# Tuning an antibody against a tick cystatin

The target is a cystatin domain-containing protein from Ixodidae.

Target sequence: MASPRVGGLSQELKPADATVQEICEKVRSDVENKLGQTFAEFTPVNYKTQVVNGTNYFIKVRVGSDQYVHVRAHKSFQGDVTFAAVQENKSLDDEVEHFA

Starting antibody Fv: VH: EVQLVESGGGLVQPGGSLRLSCAASGFTFDNIVINWVRQAPGKGLEWVGEILTYTGISTTHYAESVKGRFTISRDDSKNSLYLQMNSLKTEDTAVYYCARLEASSGKKKSPLYRMNPWGQGTTVTVSS VL: DIVMTQTPLSLSVTPGQPASISCKSSQSLLLRNGRNGLNWVLQKPGQSPQRLIYEASKRASGVPDRFSGSGSGTDFTLKISRVEAEDVGVYYCMQYYVRYTFGQGTKLEIK

Co-folded model of the target and the binder:
């Protein structure tokens, strides 16, 4: 029997949509700077969310053929988007999860 | 047997259309990247396009030489991918393959790990 | 597009002798984790292509150990330690770092 969630954590895996497309556009340079690499593409694939003072987005992003990263970004209630963290060296089969 | 099988090739006049199929056997097109690759007579391999599939959504990319004329689509009810080819030119004459080009085969226990990543090919001839 | 250049374009080898094929890319295929987006593919006469080597150096399932791949970044090599009659065909390198590009192919023949 599942307990009520704390912190607004959602397990629903959503296909990429206009929301995460915009988020990716806003954080792409932050991710590239963090990893020291310019990517040939930066295409969201799917994502999960967590409701916290605003929304955390955990996004699988395709950055090239057989090349994926998982990006955490925060969107405030005011619509401000900030880059928080990135996990590199992911595959298509790696499901995006919540991470710090 | 786990495999990819192409079909639908044939003879067509310039300006015509043709739809190729790529059927999966032993697996489904879910969370996978499949490519179309062609080989003109006596020539090397040329990438045509890709389809990335996930959760019922597909993302496609194409080579510049076919962009705007070719479309890759998915039909889960037939466990198949299609290459719709429109406005065909004589330089589109080739054997067409569907293939898994990305090296990562996933888990060693997955049936996809051991499969031949290339289909057998289907021939398209564009001639007047 | 990333351009892939193979040399030689044709190679005649006596059975039992080694062979080597070079593949150069117009930009680095190397990720920070040491992976290279580079495959080697063999097309035997009258057959569809088959994967030989992935990630520059890893043999695909069922590929004999006389085949080896090496190199990183922009310079890659396929070696066959002892060529056999069944190795005839056209060898392609192929990048999958950004989209996909094939080299021109190297035709291997037995002399």
């Amino acid at each position: 029997m599942a307990s009520p969630r704390v912190g607004g954590l959602s397990q629903e895996l959503k296909p990429a949509d206009a929301t995460v497309q915009e988020i990716c556009e806003k954080v792409r340079s932050d991710v590239e700077n963090k990893l020291g690499q310019t990517f040939a593409e930066f295409t969201p694939v799917n994502y999960k969310t967590q409701v916290v003072n605003g929304t955390n987005y955990f996004i699988k992003v395709r950055v090239g053929s057989d090349q994926y990263v998982h990006v955490r970004a925060h969107k405030s209630f005011q619509g401000d988007v900030t880059f928080a963290a990135v996990q590199e060296n992911k595959s298509l089969d790696d499901e995006v999860e919540h991470f710090a | 047997e786990v495999q990819l099988v192409e079909s639908g090739g044939g003879l067509v006049q310039p300006g015509g259309s043709l739809r190729l199929s790529c059927a999966a056997s032993g697996f489904t097109f879910d969370n996978i990247v499949i490519n179309w690759v062609r080989q003109a007579p006596g020539k090397g391999l040329e990438w045509v396009g890709e389809i990335l599939t996930y959760t019922g959504i597909s993302t496609t990319h194409y080579a510049e030489s076919v962009k705007g004329r070719f479309t890759i689509s998915r039909d889960d009810s037939k466990n198949s991918l299609y290459l719709q080819m429109n406005s065909l030119k004589t330089e589109d004459t080739a054997v067409y393959y569907c293939a898994r080009l990305e090296a990562s085969s996933g888990k060693k226990k997955s049936p996809l790990y051991r499969m031949n990543p290339w289909g057998q090919g289907t021939t398209v001839t564009v001639s007047s | 597009d990333i351009v892939m250049t193979q040399t030689p374009l044709s190679l005649s080898v006596t059975p039992g002798q080694p062979a080597s094929i070079s593949c150069k890319s117009s930009q680095s295929l190397l990720l920070r984790n040491g992976r290279n987006g580079l495959n080697w593919v063999l097309q035997k006469p009258g057959q569809s292509p088959q994967r030989l080597i992935y990630e520059a150096s890893k043999r695909a399932s069922g590929v004999p150990d006389r085949f080896s791949g090496s190199g990183s970044g922009t310079d890659f090599t396929l070696k066959i330690s002892r060529v056999e009659a069944e190795d005839v065909g056209v060898y392609y390198c192929m990048q999958y770092y950004v989209r996909y590009t094939f080299g021109q192919g190297t035709k291997l023949e037995i002399k």

Every structure and binding outcome here is computed, and none is measured. Numbering runs sequentially along each chain; H: and L: mark the antibody's heavy and light chains, and target residues have no prefix.

## The heavy-chain loops

Does H:Ser104His bind more poorly than the starting design, our first incumbent?

Result: No, predicted binding is comparable. Serine and histidine alike only graze Asp66 from CDR-H3, and serine stays.

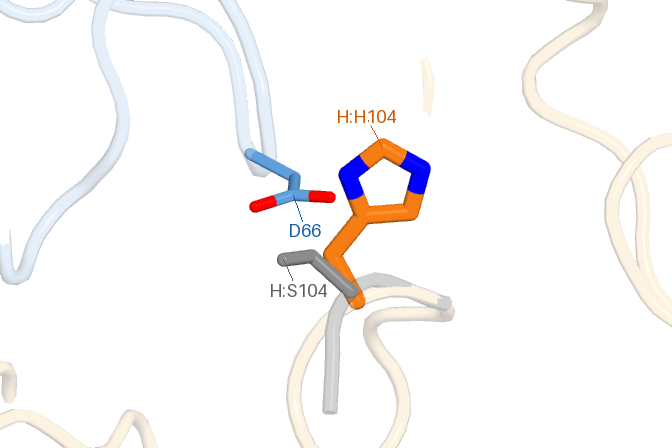
H:Ser104His beside Asp66, with the old side chain gray, the new one orange and the target blue. These views use one predicted model apiece and draw its polar contacts as dashes; only those that persist from model to model count as bonds in the text.

Is binding lost with H:Asn31Arg?

Result: No, it is predicted to improve, making this the incumbent. The CDR-H1 asparagine only brushes Leu92 and Asp93. Arginine rests against Asp93, hydrogen-bonds to its backbone and forms a salt bridge with Glu95, so its reach and positive charge seem to suit this acidic loop. Elsewhere, H:Tyr54 gains contact with Lys60 and H:Ile57 with Asn46, while H:Glu102 leaves Ser65.

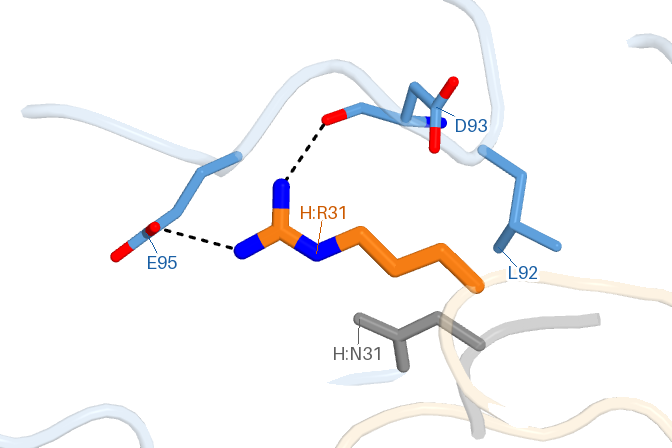
H:Asn31Arg with Leu92, Asp93 and Glu95.

What effect does H:Ile57Tyr have?

Result: Neutral, with modelled binding about the same. In CDR-H2, tyrosine keeps isoleucine's contact with Pro15 and hydrogen-bonds to Asn46 instead of packing against it. H:Tyr54 loses Lys60, perhaps offsetting the new bond. The incumbent stands.

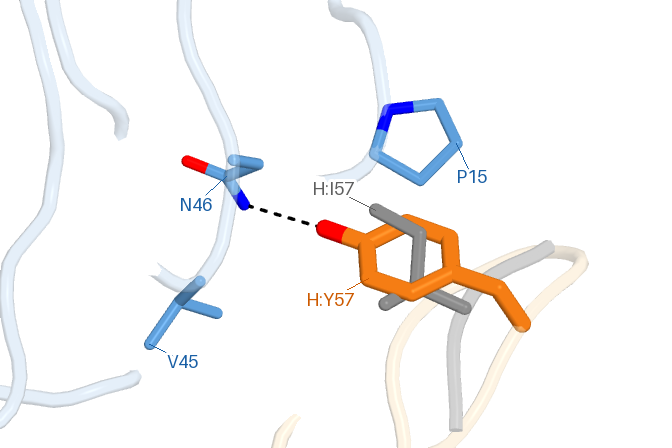
H:Ile57Tyr with Pro15, Val45 and Asn46.

Is H:Gly106Ser good or bad for binding?

Result: Neither, as predicted binding holds steady. This CDR-H3 position makes no lasting target contact with either residue, and glycine stays.

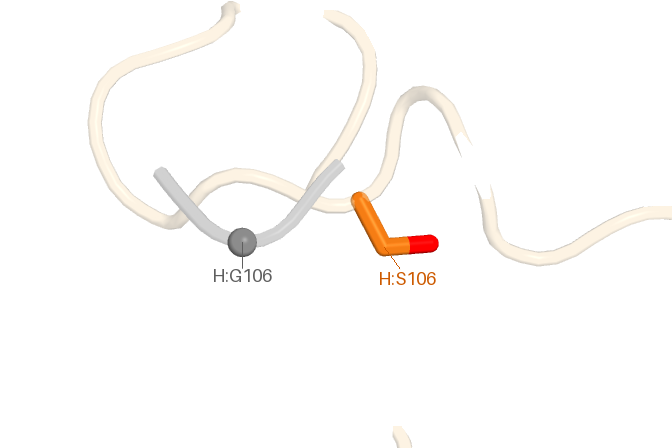
H:Gly106Ser, with the old binder laid onto the new pose and no target residue close enough to draw.

Does H:Val33Met bind more poorly than the incumbent?

Result: Yes, computed binding is weaker. Like valine, methionine only skims Arg62, Tyr68 and Leu92 from CDR-H1. Meanwhile H:Leu52 loses its packing against Arg62, and H:Ile57 against Asn46, suggesting that the longer side chain unsettles its neighbours.

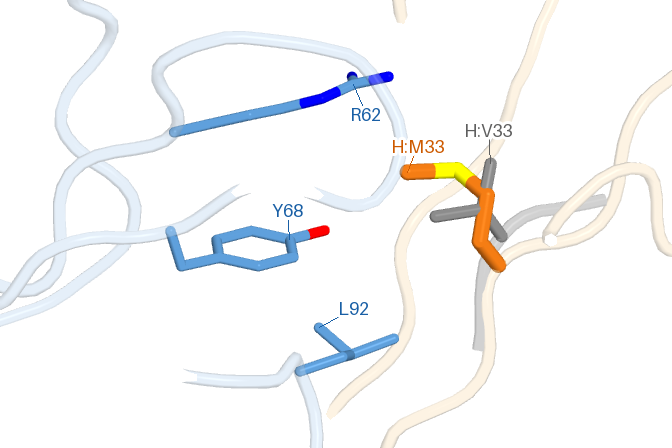
H:Val33Met with Arg62, Tyr68 and Leu92.

## CDR-L3 and the surrounding loops

Is binding lost with L:Tyr97Phe?

Result: No, it is predicted to be preserved. The hydrogen bonds to Ser65 and Gln67 come from this residue's backbone, which probably explains why the hydroxyl is dispensable. Phenylalanine adds packing against Gln67 without clear benefit, so tyrosine stays.

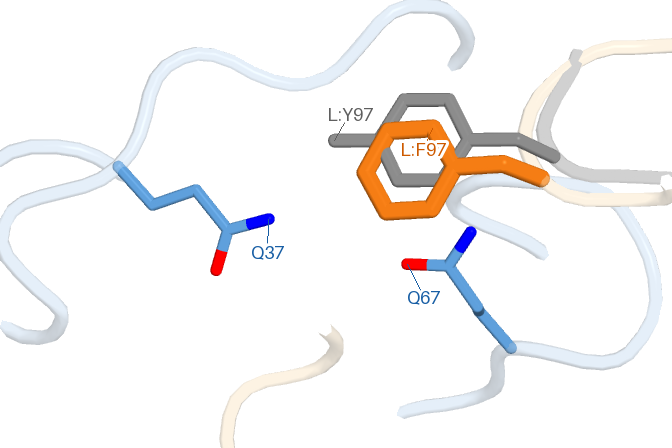
L:Tyr97Phe with Gln37 and Gln67.

How does H:Ile57Tyr/H:Ser104Gly/L:Val98Phe affect binding?

Result: Favourably. Predicted binding improves, and all three replacements enter the incumbent. H:Tyr57 keeps the Pro15 contact and hydrogen-bonds to Asn46 and the Val45 backbone. H:Gly104 grazes Asp66, where serine had no steady contact, and neighbouring H:Ser105 gains a hydrogen bond to that aspartate. The larger L:Phe98 extends valine's Ala40 contact to Glu41. H:Arg31 also switches its salt bridge from Glu95 to Asp93.

Broader aromatic contact and a more flexible CDR-H3 may both help, but no single replacement can take the credit, and H:Ile57Tyr alone is neutral.

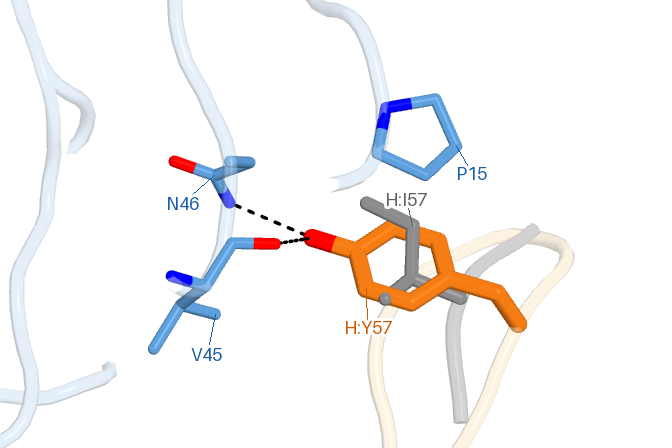
H:Ile57Tyr with Pro15, Val45 and Asn46.

## Around Arg62 and the flanking surface

Is H:Val33Glu a good or bad move?

Result: Bad, with a steep drop in predicted binding. Glutamate turns valine's glancing contact with Arg62 into a salt bridge, but H:Glu102 loses its own bridge there. H:Leu52 also comes away from Leu92, and H:Tyr54 from Leu13. Another acid may overcrowd a site already served by H:Glu50 and H:Glu102.

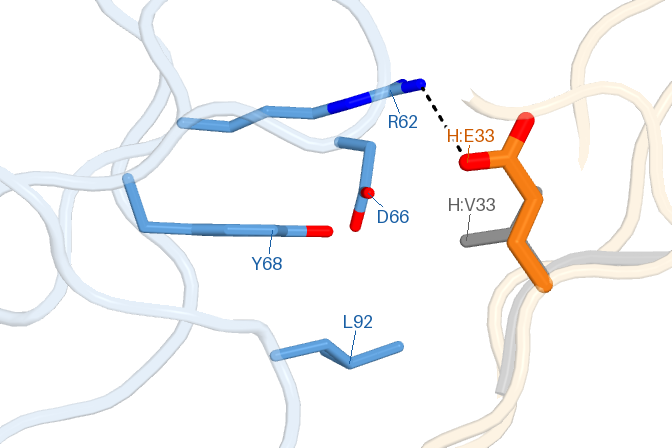
H:Val33Glu with Arg62, Asp66, Tyr68 and Leu92.

Does H:Leu52Glu/L:Arg32His/L:Tyr97Gln weaken binding?

Result: Yes, predicted binding is far poorer. The complex cannot be modelled reliably, so its new contacts are unknown. In the incumbent, H:Leu52 lies against Arg62, Tyr68 and Leu92, L:Arg32 holds Leu35 and pairs with Glu88, and the L:Tyr97 backbone bonds to Ser65 and Gln67. Putting charge into a hydrophobic contact or removing the arginine could be costly, but this step cannot separate the causes.

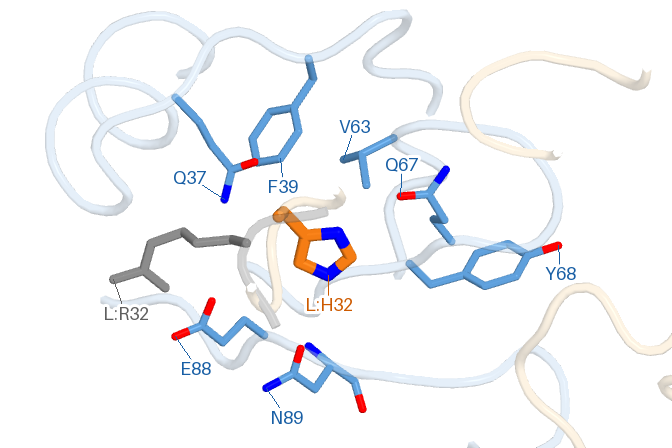
L:Arg32His with nearby target residues, including Gln37, Gln67 and Glu88.

Is binding lost with H:Arg31Leu/H:Ile32Tyr/H:Tyr57Ser?

Result: Yes, modelled binding declines sharply. H:Leu31 gives up the Asp93 salt bridge and meets Leu13 instead, while the small H:Ser57 loses tyrosine's hold on Pro15, Val45 and Asn46. H:Tyr32 settles against Leu92, which isoleucine only brushed, but the antibody shifts and H:Leu52 and H:Tyr54 lose that leucine. The new packing apparently cannot replace the lost anchors.

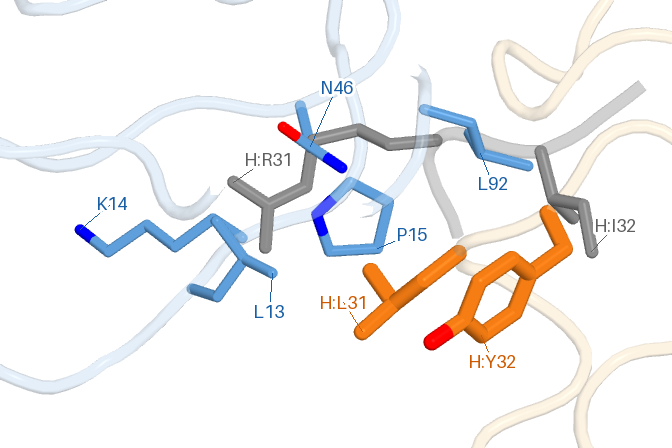
H:Arg31Leu/H:Ile32Tyr near Leu13, Pro15, Asn46 and Leu92, with the old binder laid onto the new pose.

## The Ser65–Asp66 loop

What does H:Glu102Gly do to binding?

Result: Its predicted effect is neutral, and glutamate stays. Glycine gives up the Arg62 salt bridge and the packing against Asp66, but also removes a negative charge beside that aspartate, which gains a hydrogen bond from the H:Ala103 backbone. Lost attraction and relieved repulsion may roughly cancel.

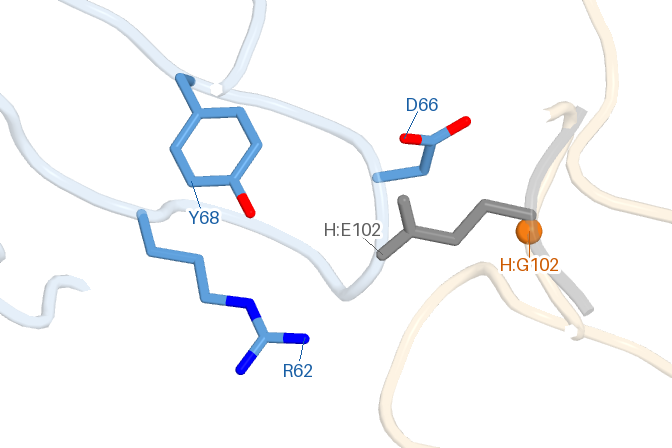
H:Glu102Gly with Arg62, Asp66 and Tyr68.

Does H:Tyr54Trp/H:Ser105His/L:Tyr96Asn help or hurt?

Result: It hurts, as computed binding drops. Tryptophan keeps tyrosine's contacts with Leu13, Asn46 and Leu92, and L:Asn96, like its predecessor, hardly meets the target. H:His105 loses serine's hydrogen bonds to Asp66, and H:Tyr57 loses its bond to Val45. These losses could explain the drop, though no replacement is isolated.

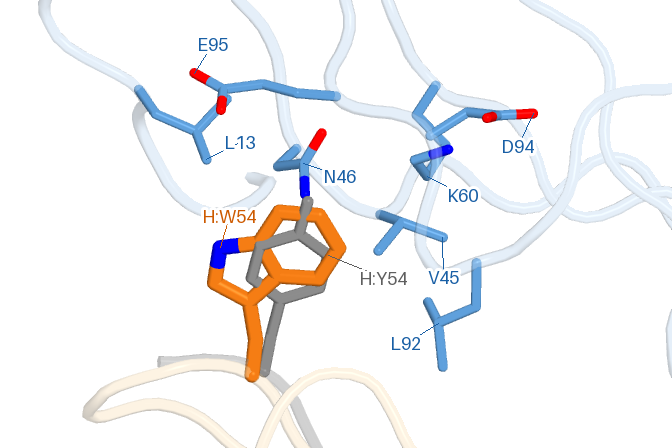
H:Tyr54Trp with surrounding target residues, including Leu13, Asn46 and Leu92.

Does L:Tyr96Leu bind more poorly than the incumbent?

Result: Yes, it is expected to bind more weakly. Tyrosine in this CDR-L3 position only skims Ser65 and Asp66, and leucine skims Ser65 alone. These faint contacts do not explain the decline.

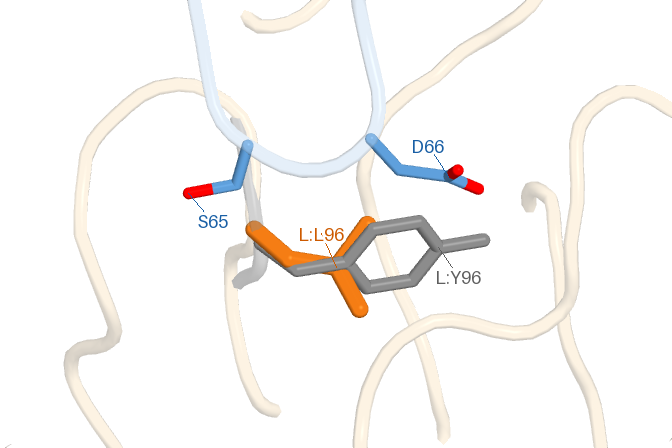
L:Tyr96Leu with Ser65 and Asp66.

## Arg62 and the Glu88–Glu95 loop

Is binding lost with H:Val33Phe/H:Tyr54Asn/L:Arg32Met?

Result: Yes, predicted binding declines. H:Phe33 presses against Arg62, Tyr68 and Leu92, which valine only grazed, but H:Asn54 loses tyrosine's packing against Leu13, Asn46 and Leu92. In CDR-L1, L:Met32 touches Val69 and Glu88, without arginine's salt bridge or its bond to the Leu35 backbone. The antibody shifts, and H:Arg31 loses its Asp93 bridge. Together, the losses seem to outweigh the added packing.

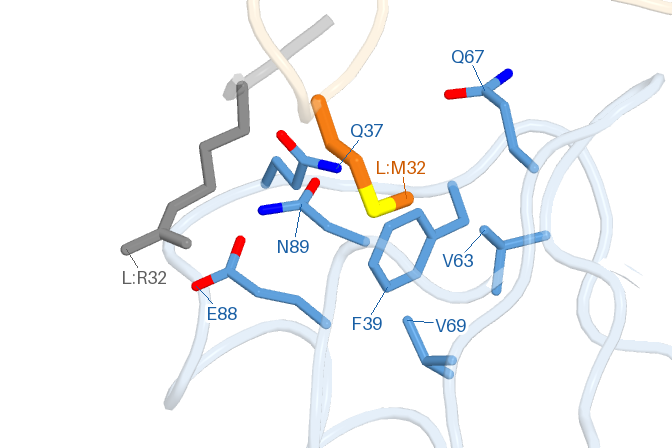
L:Arg32Met with nearby target residues, including Val69, Glu88 and Asn89.

What is the effect of H:Arg31Lys/H:Glu50Phe/L:Tyr96Leu?

Result: Strongly unfavourable, with modelled binding far weaker. Lysine lies against Leu92 and Asp93 but, despite its charge, misses arginine's salt bridge. H:Phe50 exchanges the CDR-H2 salt bridge to Arg62 for simple packing, and L:Leu96 meets Ser65 more fully than tyrosine does. L:Tyr96Leu is unfavourable alone, and the lost charge pairs plausibly deepen the drop.

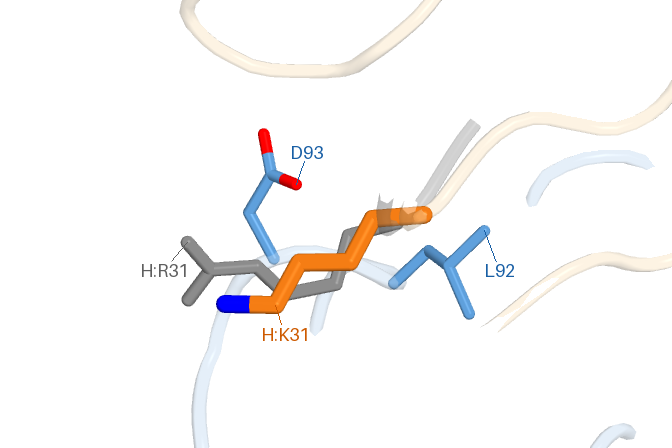
H:Arg31Lys with Leu92 and Asp93.

## The whole interface

The best design is the incumbent from step 7, carrying H:Asn31Arg/H:Ile57Tyr/H:Ser104Gly/L:Val98Phe. It is predicted to bind far better than the start, with moderate confidence in the modelled interface.

Final sequences: VH: EVQLVESGGGLVQPGGSLRLSCAASGFTFDRIVINWVRQAPGKGLEWVGEILTYTGYSTTHYAESVKGRFTISRDDSKNSLYLQMNSLKTEDTAVYYCARLEAGSGKKKSPLYRMNPWGQGTTVTVSS VL: DIVMTQTPLSLSVTPGQPASISCKSSQSLLLRNGRNGLNWVLQKPGQSPQRLIYEASKRASGVPDRFSGSGSGTDFTLKISRVEAEDVGVYYCMQYYFRYTFGQGTKLEIK

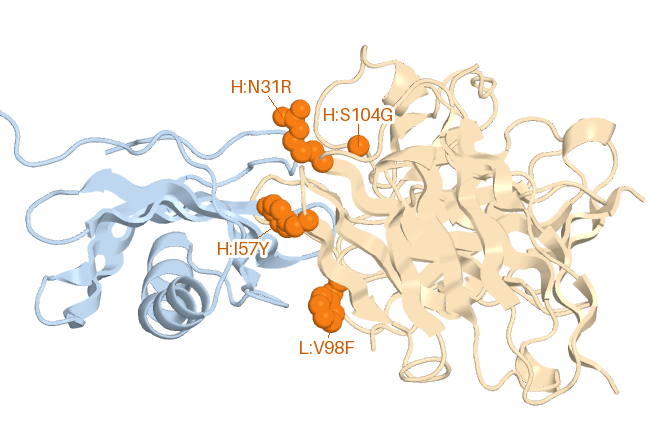
The final complex, with the target pale blue, the binder pale orange and side chains that differ from the start as orange spheres.

The predictions favor matched charges: H:Arg31 and H:Lys107 at Asp93, L:Arg32 at Glu88, and H:Glu50 at Arg62. Of these, only H:Arg31 has its benefit isolated. They also favor hydrophobic H:Leu52 against Arg62, Tyr68 and Leu92, and aromatic rings at H:54 by Leu13, H:57 by Pro15 and L:98 by Ala40, although that support comes from combined replacements.

Along Ser65 to Gln67, the favored design pairs small H:Gly104 and H:Ser105 with backbone hydrogen bonds from CDR-L3. L:97 accepts tyrosine or phenylalanine, and H:102 tolerates glycine.

The predictions argue against enlarging H:Val33 or replacing L:Tyr96, however little either touches the target, and against gaining a new contact at the expense of established salt bridges and the packing around Leu92.